Target, translation initiation factor IF-1: MPKSDVIEVEAIVKAALPNAMFRLEIETGQRKHEIIGHISGKMRRNYIRITPGDKVLVQLSPYDLTKGRIVFRQR

Starting nanobody, numbered sequentially along the chain: EVQLQASGGGLVQAGGSLRLSCAASRSFIRYARLGWYRQAPGKQRELVASISSGGTINYPDSVKGRFAISRDNAENTVYLQMNSLKPEDTAVYYCNTELRGIIDFWGQGTQVTVSS

Predicted structure:
């Protein structure tokens, strides 16, 4: 998928799930939506810890808006 | 980060025309329903034009025949051609992109003022 088709949004981590997955809440415009996110390989290799309440940057595919890849933890 | 940049507003005499543009920072808008909304002081925001990813266009009766929406997926841009403008068209015009009712993005708006 071309990088220009990727949708990047901010999300709040609501819960940690098994297998390095997380329940995330995204808010865009006038909508809120819950998705499942997983951390990127880069973040995993760098031992970045994600906890509930953290703000993260998530990449979504326009083909599946229910799943995302967490690429950055904002401080 | 997704940004929608609306432009093309201004002051115009009744009977005149304006063309609004809204450029998106990302190419995903080709998958989205695009729309123009307006909000006049003291009124609720209302749809004035929408165009689906497949090209289906809708207008309310108040603007039908006078306004035309179009999209340019190669330029990541949606347009609103406004003809035969009336003072009651005075409002802030907002562009919007929506993906399957799940996520949406809005522009900051551009003022259109039609004088008599």
């Amino acid at each position: 998928m071309p990088k220009s088709d990727v949708i990047e949004v901010e999300a709040i981590v609501k819960a940690a799930l098994p297998n390095a997955m997380f329940r995330l809440e995204i808010e865009t415009g006038q909508r809120k939506h819950e998705i499942i996110g997983h951390i990127s390989g880069k973040m995993r290799r760098n031992y970045i810890r994600i906890t509930p309440g953290d703000k993260v940057l998530v990449q979504l595919s326009p083909y599946d808006l229910t799943k995302g890849r967490i690429v950055f933890r904002q401080r | 980060e997704v940004q929608l940049q609306a432009s093309g507003g201004g002051l115009v005499q009744a009977g005149g025309s304006l063309r609004l543009s809204c450029a998106a920072s990302r190419s995903f808008i080709r998958y989205a329903r695009l729309g123009w909304y307006r909000q006049a002081p003291g009124k609720q925001r209302e749809l004035v034009a929408s165009i689906s990813s497949g090209g289906t266009i809708n207008y309310p009766d108040s603007v039908k025949g006078r306004f035309a929406i179009s999209r340019d997926n190669a330029e990541n841009t949606v347009y609103l051609q406004m003809n035969s403008l009336k003072p009651e068209d005075t409002a802030v015009y907002y562009c919007n992109t929506e993906l399957r009712g799940i996520i949406d993005f809005w522009g900051q708006g551009t003022q259109v003022t039609v004088s008599s």

The structures and binding effects below are a prediction model's educated guesses, and none was measured.

## Candidate 1

F28→V/E98→V/D104→T versus the starting design: a large predicted advantage to the start. The binder's E98 and D104 had formed salt bridges with target R31, while its F28 rested on target I7. The variant could not be placed reliably. Losing the acids was a plausible cause, though no change was isolated.

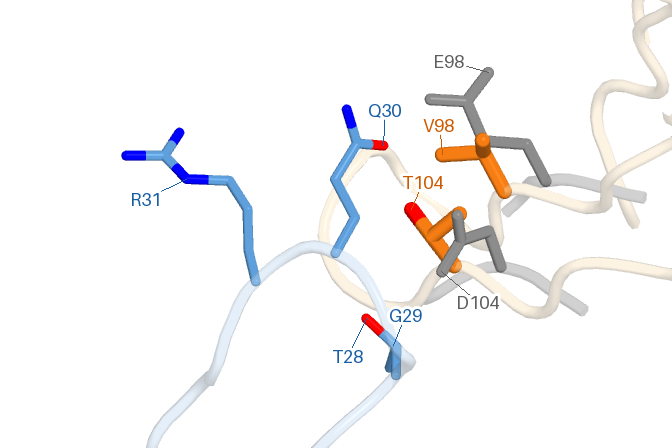
D104→T/E98→V near target T28, G29, Q30 and R31, with old side chains gray, new ones orange and target residues blue. Dashes in these pictures mark polar contacts in a single prediction; the text goes by what most predictions agree on, which may be fewer bonds.

## Candidate 2

A quick pass on R100→F suggested much weaker predicted binding. In CDR3, R100 had hydrogen-bonded to the target's P62 backbone and leaned on its L65. A phenyl ring cannot donate that bond, which may explain why no convincing pose emerged.

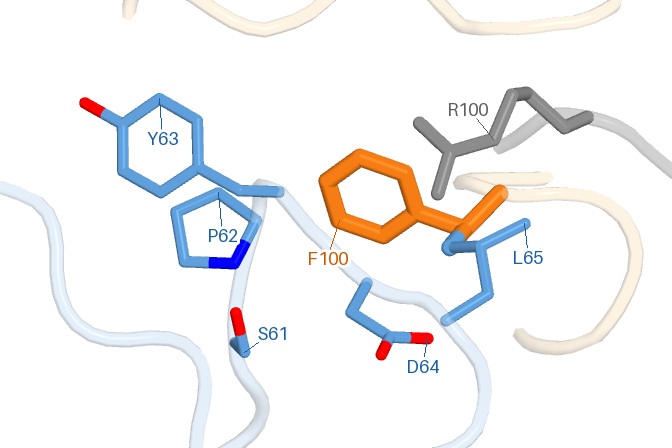
R100→F beside target residues S61 through L65.

## Candidate 3

The modeled change was I102→L, and it appeared to enhance binding. This CDR3 residue still packed against target H33 and L65 and gained a backbone hydrogen bond to H33. Next door, binder I103 traded target I7 for H33, and binder D104 gained a bond to the target's R31 backbone. Moving the side-chain branch outward perhaps let the loop settle better. This became the working design.

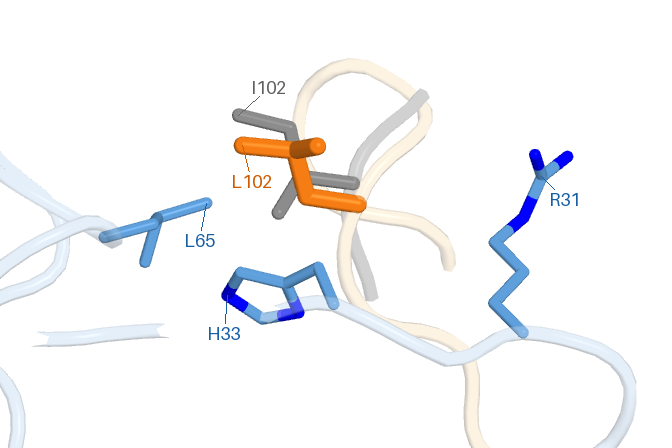
I102→L with target R31, H33 and L65.

## Candidate 4

F28→I: a worse predicted binder than the working design. The CDR1 phenylalanine had covered target D5 and I7, whereas isoleucine only grazed I7. Binder S27 also lost a hydrogen bond to the target's S4 backbone. In this setting, the smaller residue seemed to leave CDR1 less well supported.

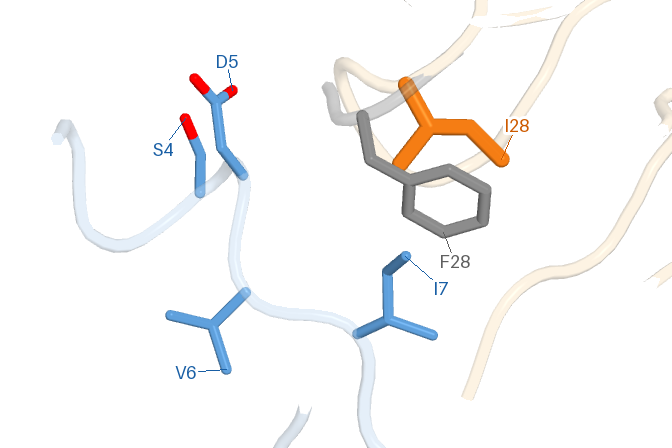
F28→I alongside target S4, D5, V6 and I7.

## Candidate 5

S27→I/D104→S came out as likely far looser in the model. Binder S27 had hydrogen-bonded to target S4 and D5, and binder D104 had gripped the target's T28–R31 stretch. Isoleucine lacks the hydroxyl and serine the charge, so either change could explain the absence of a dependable pose.

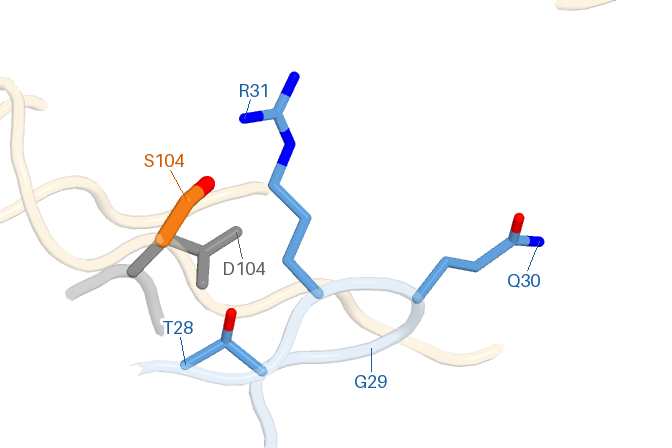
D104→S beside target T28 through R31.

## Candidate 6

L99→F/L102→N versus the working design: the prediction heavily favored the working design. Binder L99 had touched target I7, and binder L102 target H33 and L65. The new complex was too uncertain to interpret. Polar asparagine probably suited that packing site poorly, but its effect was not separated from that of F99.

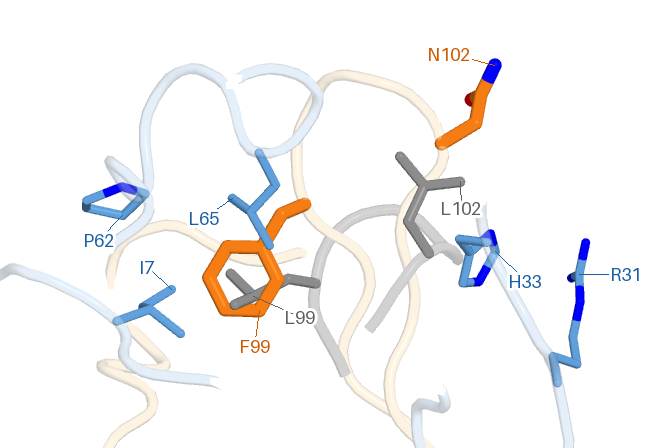
L99→F/L102→N with target I7, H33 and L65.

## Candidate 7

On a quick look, R100→L/L102→H seemed to hurt predicted binding badly. Both original CDR3 residues had rested against target L65. No trustworthy pose was found, but leucine could not supply arginine's bond to the target's P62 backbone, and histidine may have been too polar for its site.

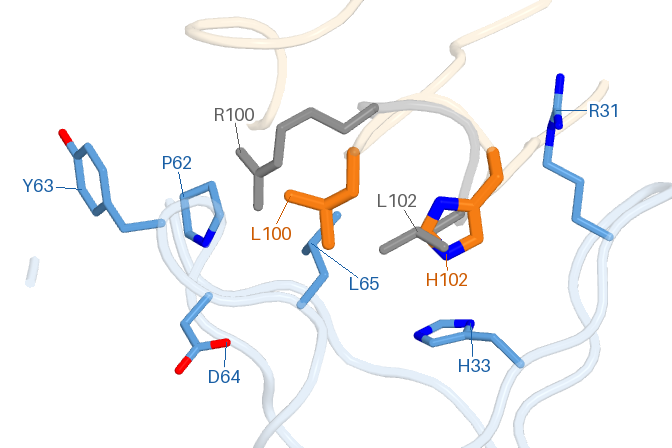
R100→L/L102→H laid onto the earlier design's pose, near target H33, P62 and L65.

## Candidate 8

Modeled here was F28→Y/I103→P, which appeared to impair binding severely. Binder F28 had contacted target D5 and I7, while binder I103 sat among target T28, H33 and L65. The variant's position was unresolved. Proline may have distorted CDR3 by restricting its backbone, although tyrosine's added hydroxyl could also have mattered.

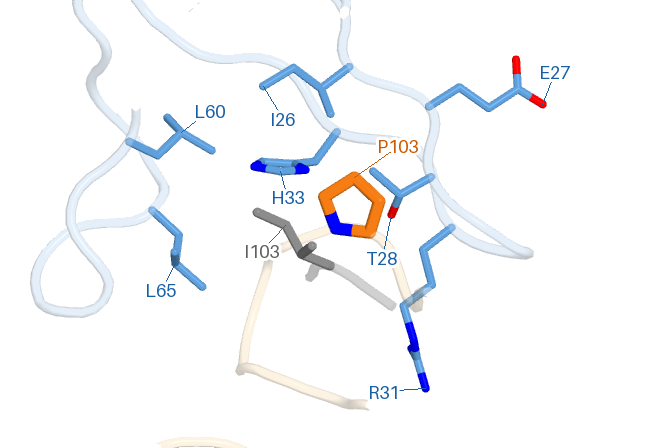
I103→P laid onto the earlier design's pose, near target I26, T28, H33 and L65.

## Candidate 9

D104→E: essentially no change in predicted binding. The longer CDR3 acid kept the salt bridge to target R31 and the bond to the target's Q30 backbone, but gave up others, including the backbone pairing with target G29. Charge seemed to matter more than the exact hydrogen-bond pattern. The working design kept D104.

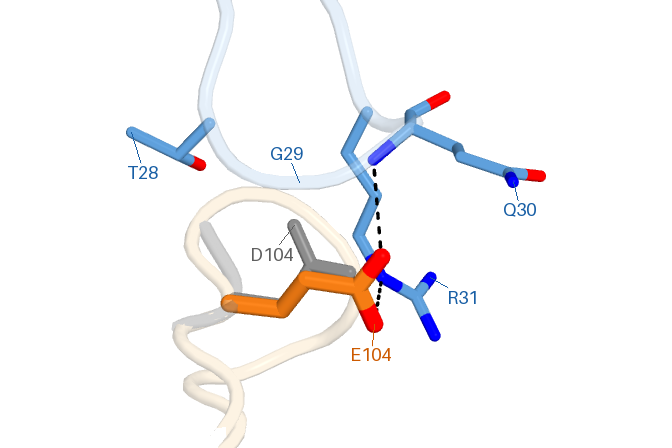
D104→E against target T28, G29, Q30 and R31.

## Candidate 10

E98→D/D104→E was computed as likely tighter than the working design. Both CDR3 acids still paired with target R31, although the binder lost several contacts, including the bond from its L102 backbone to target H33. Since D104→E alone had tied, shortening residue 98 apparently helped, at least alongside E104. The contacts did not show why. Both changes were carried forward.

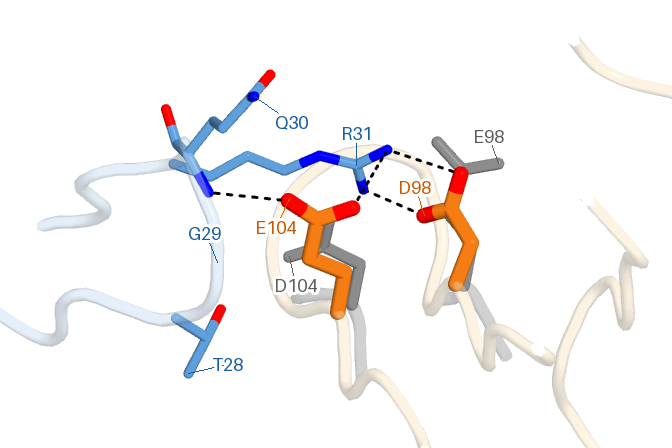
E98→D/D104→E around target T28 through R31.

## Candidate 11

R26→Q/E104→W versus the working design: a wide predicted margin for the working design. In CDR1, Q26 merely brushed target V6 and E8, where arginine had formed a salt bridge with E8. Binder W104 still lay against target R31 but could not pair with its charge, and binder D98 lost its bridge too. Packing apparently could not replace these charge pairs.

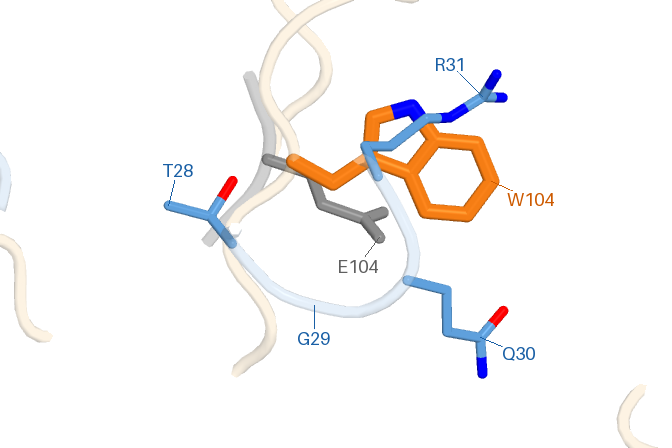
E104→W next to target T28, G29, Q30 and R31.

## Candidate 12

A quick pass on R26→F/Y31→H read as roughly neutral for predicted binding. Binder F26 lost the bridge to target E8. Binder H31 kept packing against target P62 and Y63, without tyrosine's hydrogen bonds to D5 and Y63. New contacts with target K3 and V6, plus a restored bond to target H33, may have compensated. Neither change was kept.

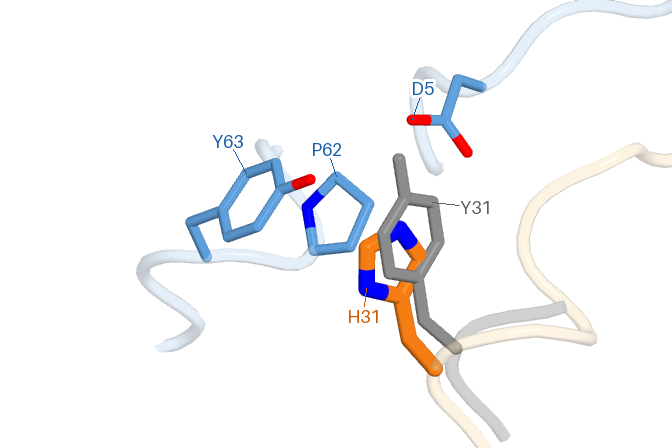
Y31→H facing target D5, P62 and Y63.

## Candidate 13

This case modeled S27→G/I103→S, and binding appeared to suffer greatly. Binder S27 had bonded to target S4 and D5, and binder I103 had nestled against target T28 and H33. No clear binding mode remained, plausibly because the changes stripped both a CDR1 hydroxyl and hydrophobic bulk from CDR3.

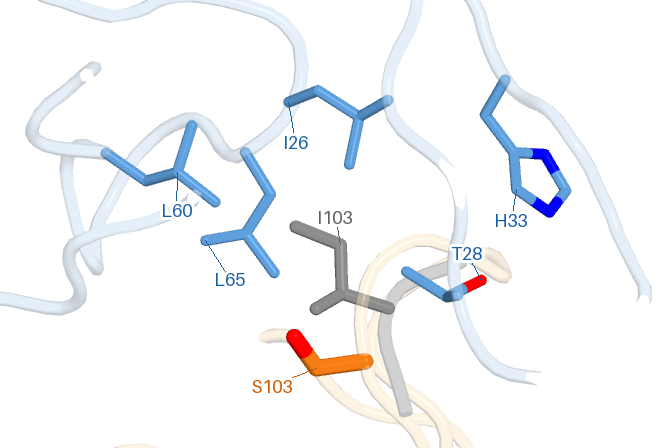
I103→S among target I26, T28, H33, L60 and L65.

## Candidate 14

S27→L/G101→Y: a much worse binder by prediction. Binder L27 exchanged serine's hydrogen bonds to target S4 and D5 for packing against target I7, which binder F28 no longer reached. In CDR3, Y101 retained the backbone bond to target R31. The contacts pointed toward disruption of CDR1, without clearing the tyrosine.

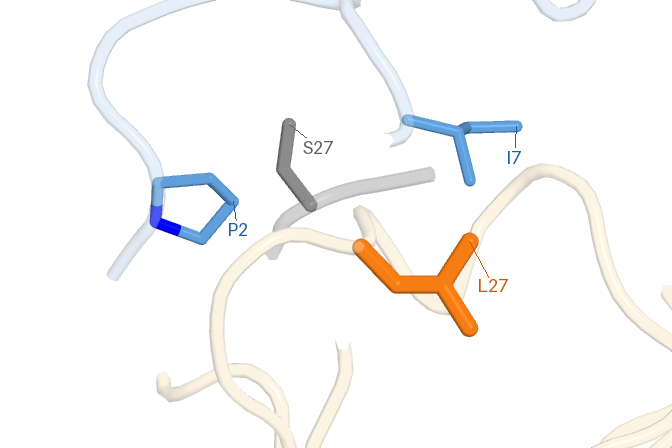
S27→L near target P2 and I7, with the old binder laid onto the new pose.

## Candidate 15

S27→Y/E104→D/F105→Y was expected to bind far more loosely than the working design. No reliable complex was obtained. Aspartate had served at binder position 104 before, though alongside E98. Likelier culprits were a bulky ring at binder position 27, beside target S4 and D5, or a hydroxyl where binder F105 had met the target's hydrophobic I7 and V9.

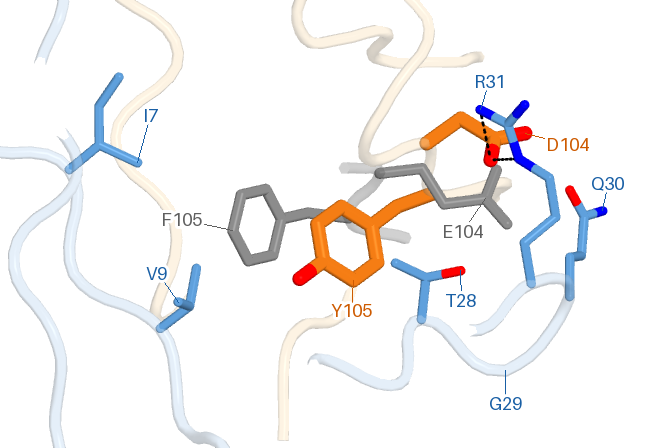
E104→D/F105→Y with target I7, V9 and T28 through R31.

## Candidate 16

F28→I/I57→L/L99→F versus the working design: predicted advantage to the variant. Binder I28 only skimmed target S4 through I7, binder F99 kept leucine's contact with target I7, and position 57 in CDR2 had no steady contact before or after. The binder's N-terminal E1 and V2 gained backbone hydrogen bonds to target E8, with E1 also bonding to the target's E10 backbone.

Those gains perhaps outweighed losses at binder S27, Y31 and I103. F28→I alone had hurt in an earlier background, so context seemed important, and no single change could take the credit. All three were kept.

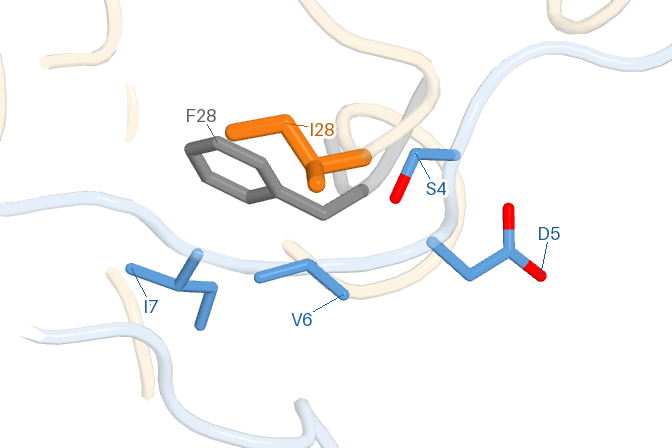
F28→I beside target S4 through I7.

## What the predictions favored

Candidate 16 was the best overall, carrying F28→I/I57→L/E98→D/L99→F/I102→L/D104→E. It was predicted to bind far better than the start, with moderate confidence in its interface.

Final sequence: EVQLQASGGGLVQAGGSLRLSCAASRSIIRYARLGWYRQAPGKQRELVASISSGGTLNYPDSVKGRFAISRDNAENTVYLQMNSLKPEDTAVYYCNTDFRGLIEFWGQGTQVTVSS

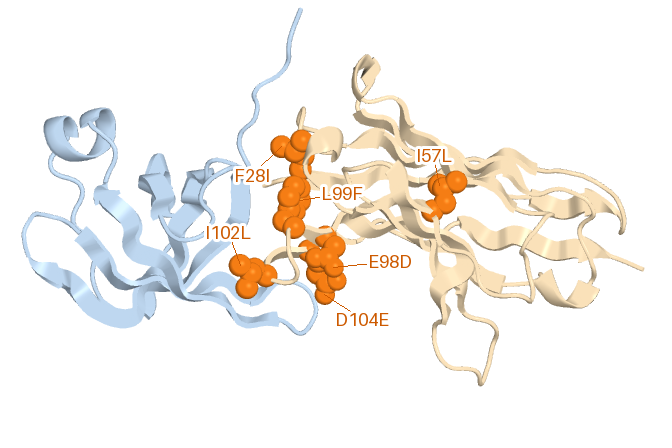
The final complex, with the target pale blue, the binder pale orange and side chains that differ from the start as orange spheres.

The predictions favored acids at binder positions 98 and 104 to pair with target R31, best as D98 with E104. The rest of CDR3 supplied mostly hydrophobic packing: L102 against target H33 and L65, I103 against target I26 and H33, F99 against target I7, and F105 against target I7 and V9. Binder R100, reaching the target's P62 backbone, looked worth preserving.

In CDR1, the favored design kept small, polar S27 at target S4, with R30 and Y31 engaging target D5. Binder positions 26 and 31 tolerated a joint change, and the choice at 28 seemed to depend on context.

The changes to avoid were neutralizing binder position 104, replacing S27 or R100, and putting polar residues at 102 or 103, or proline at 103. Apart from R100→F, these warnings came from combined changes, so each one's share of the predicted loss remained uncertain.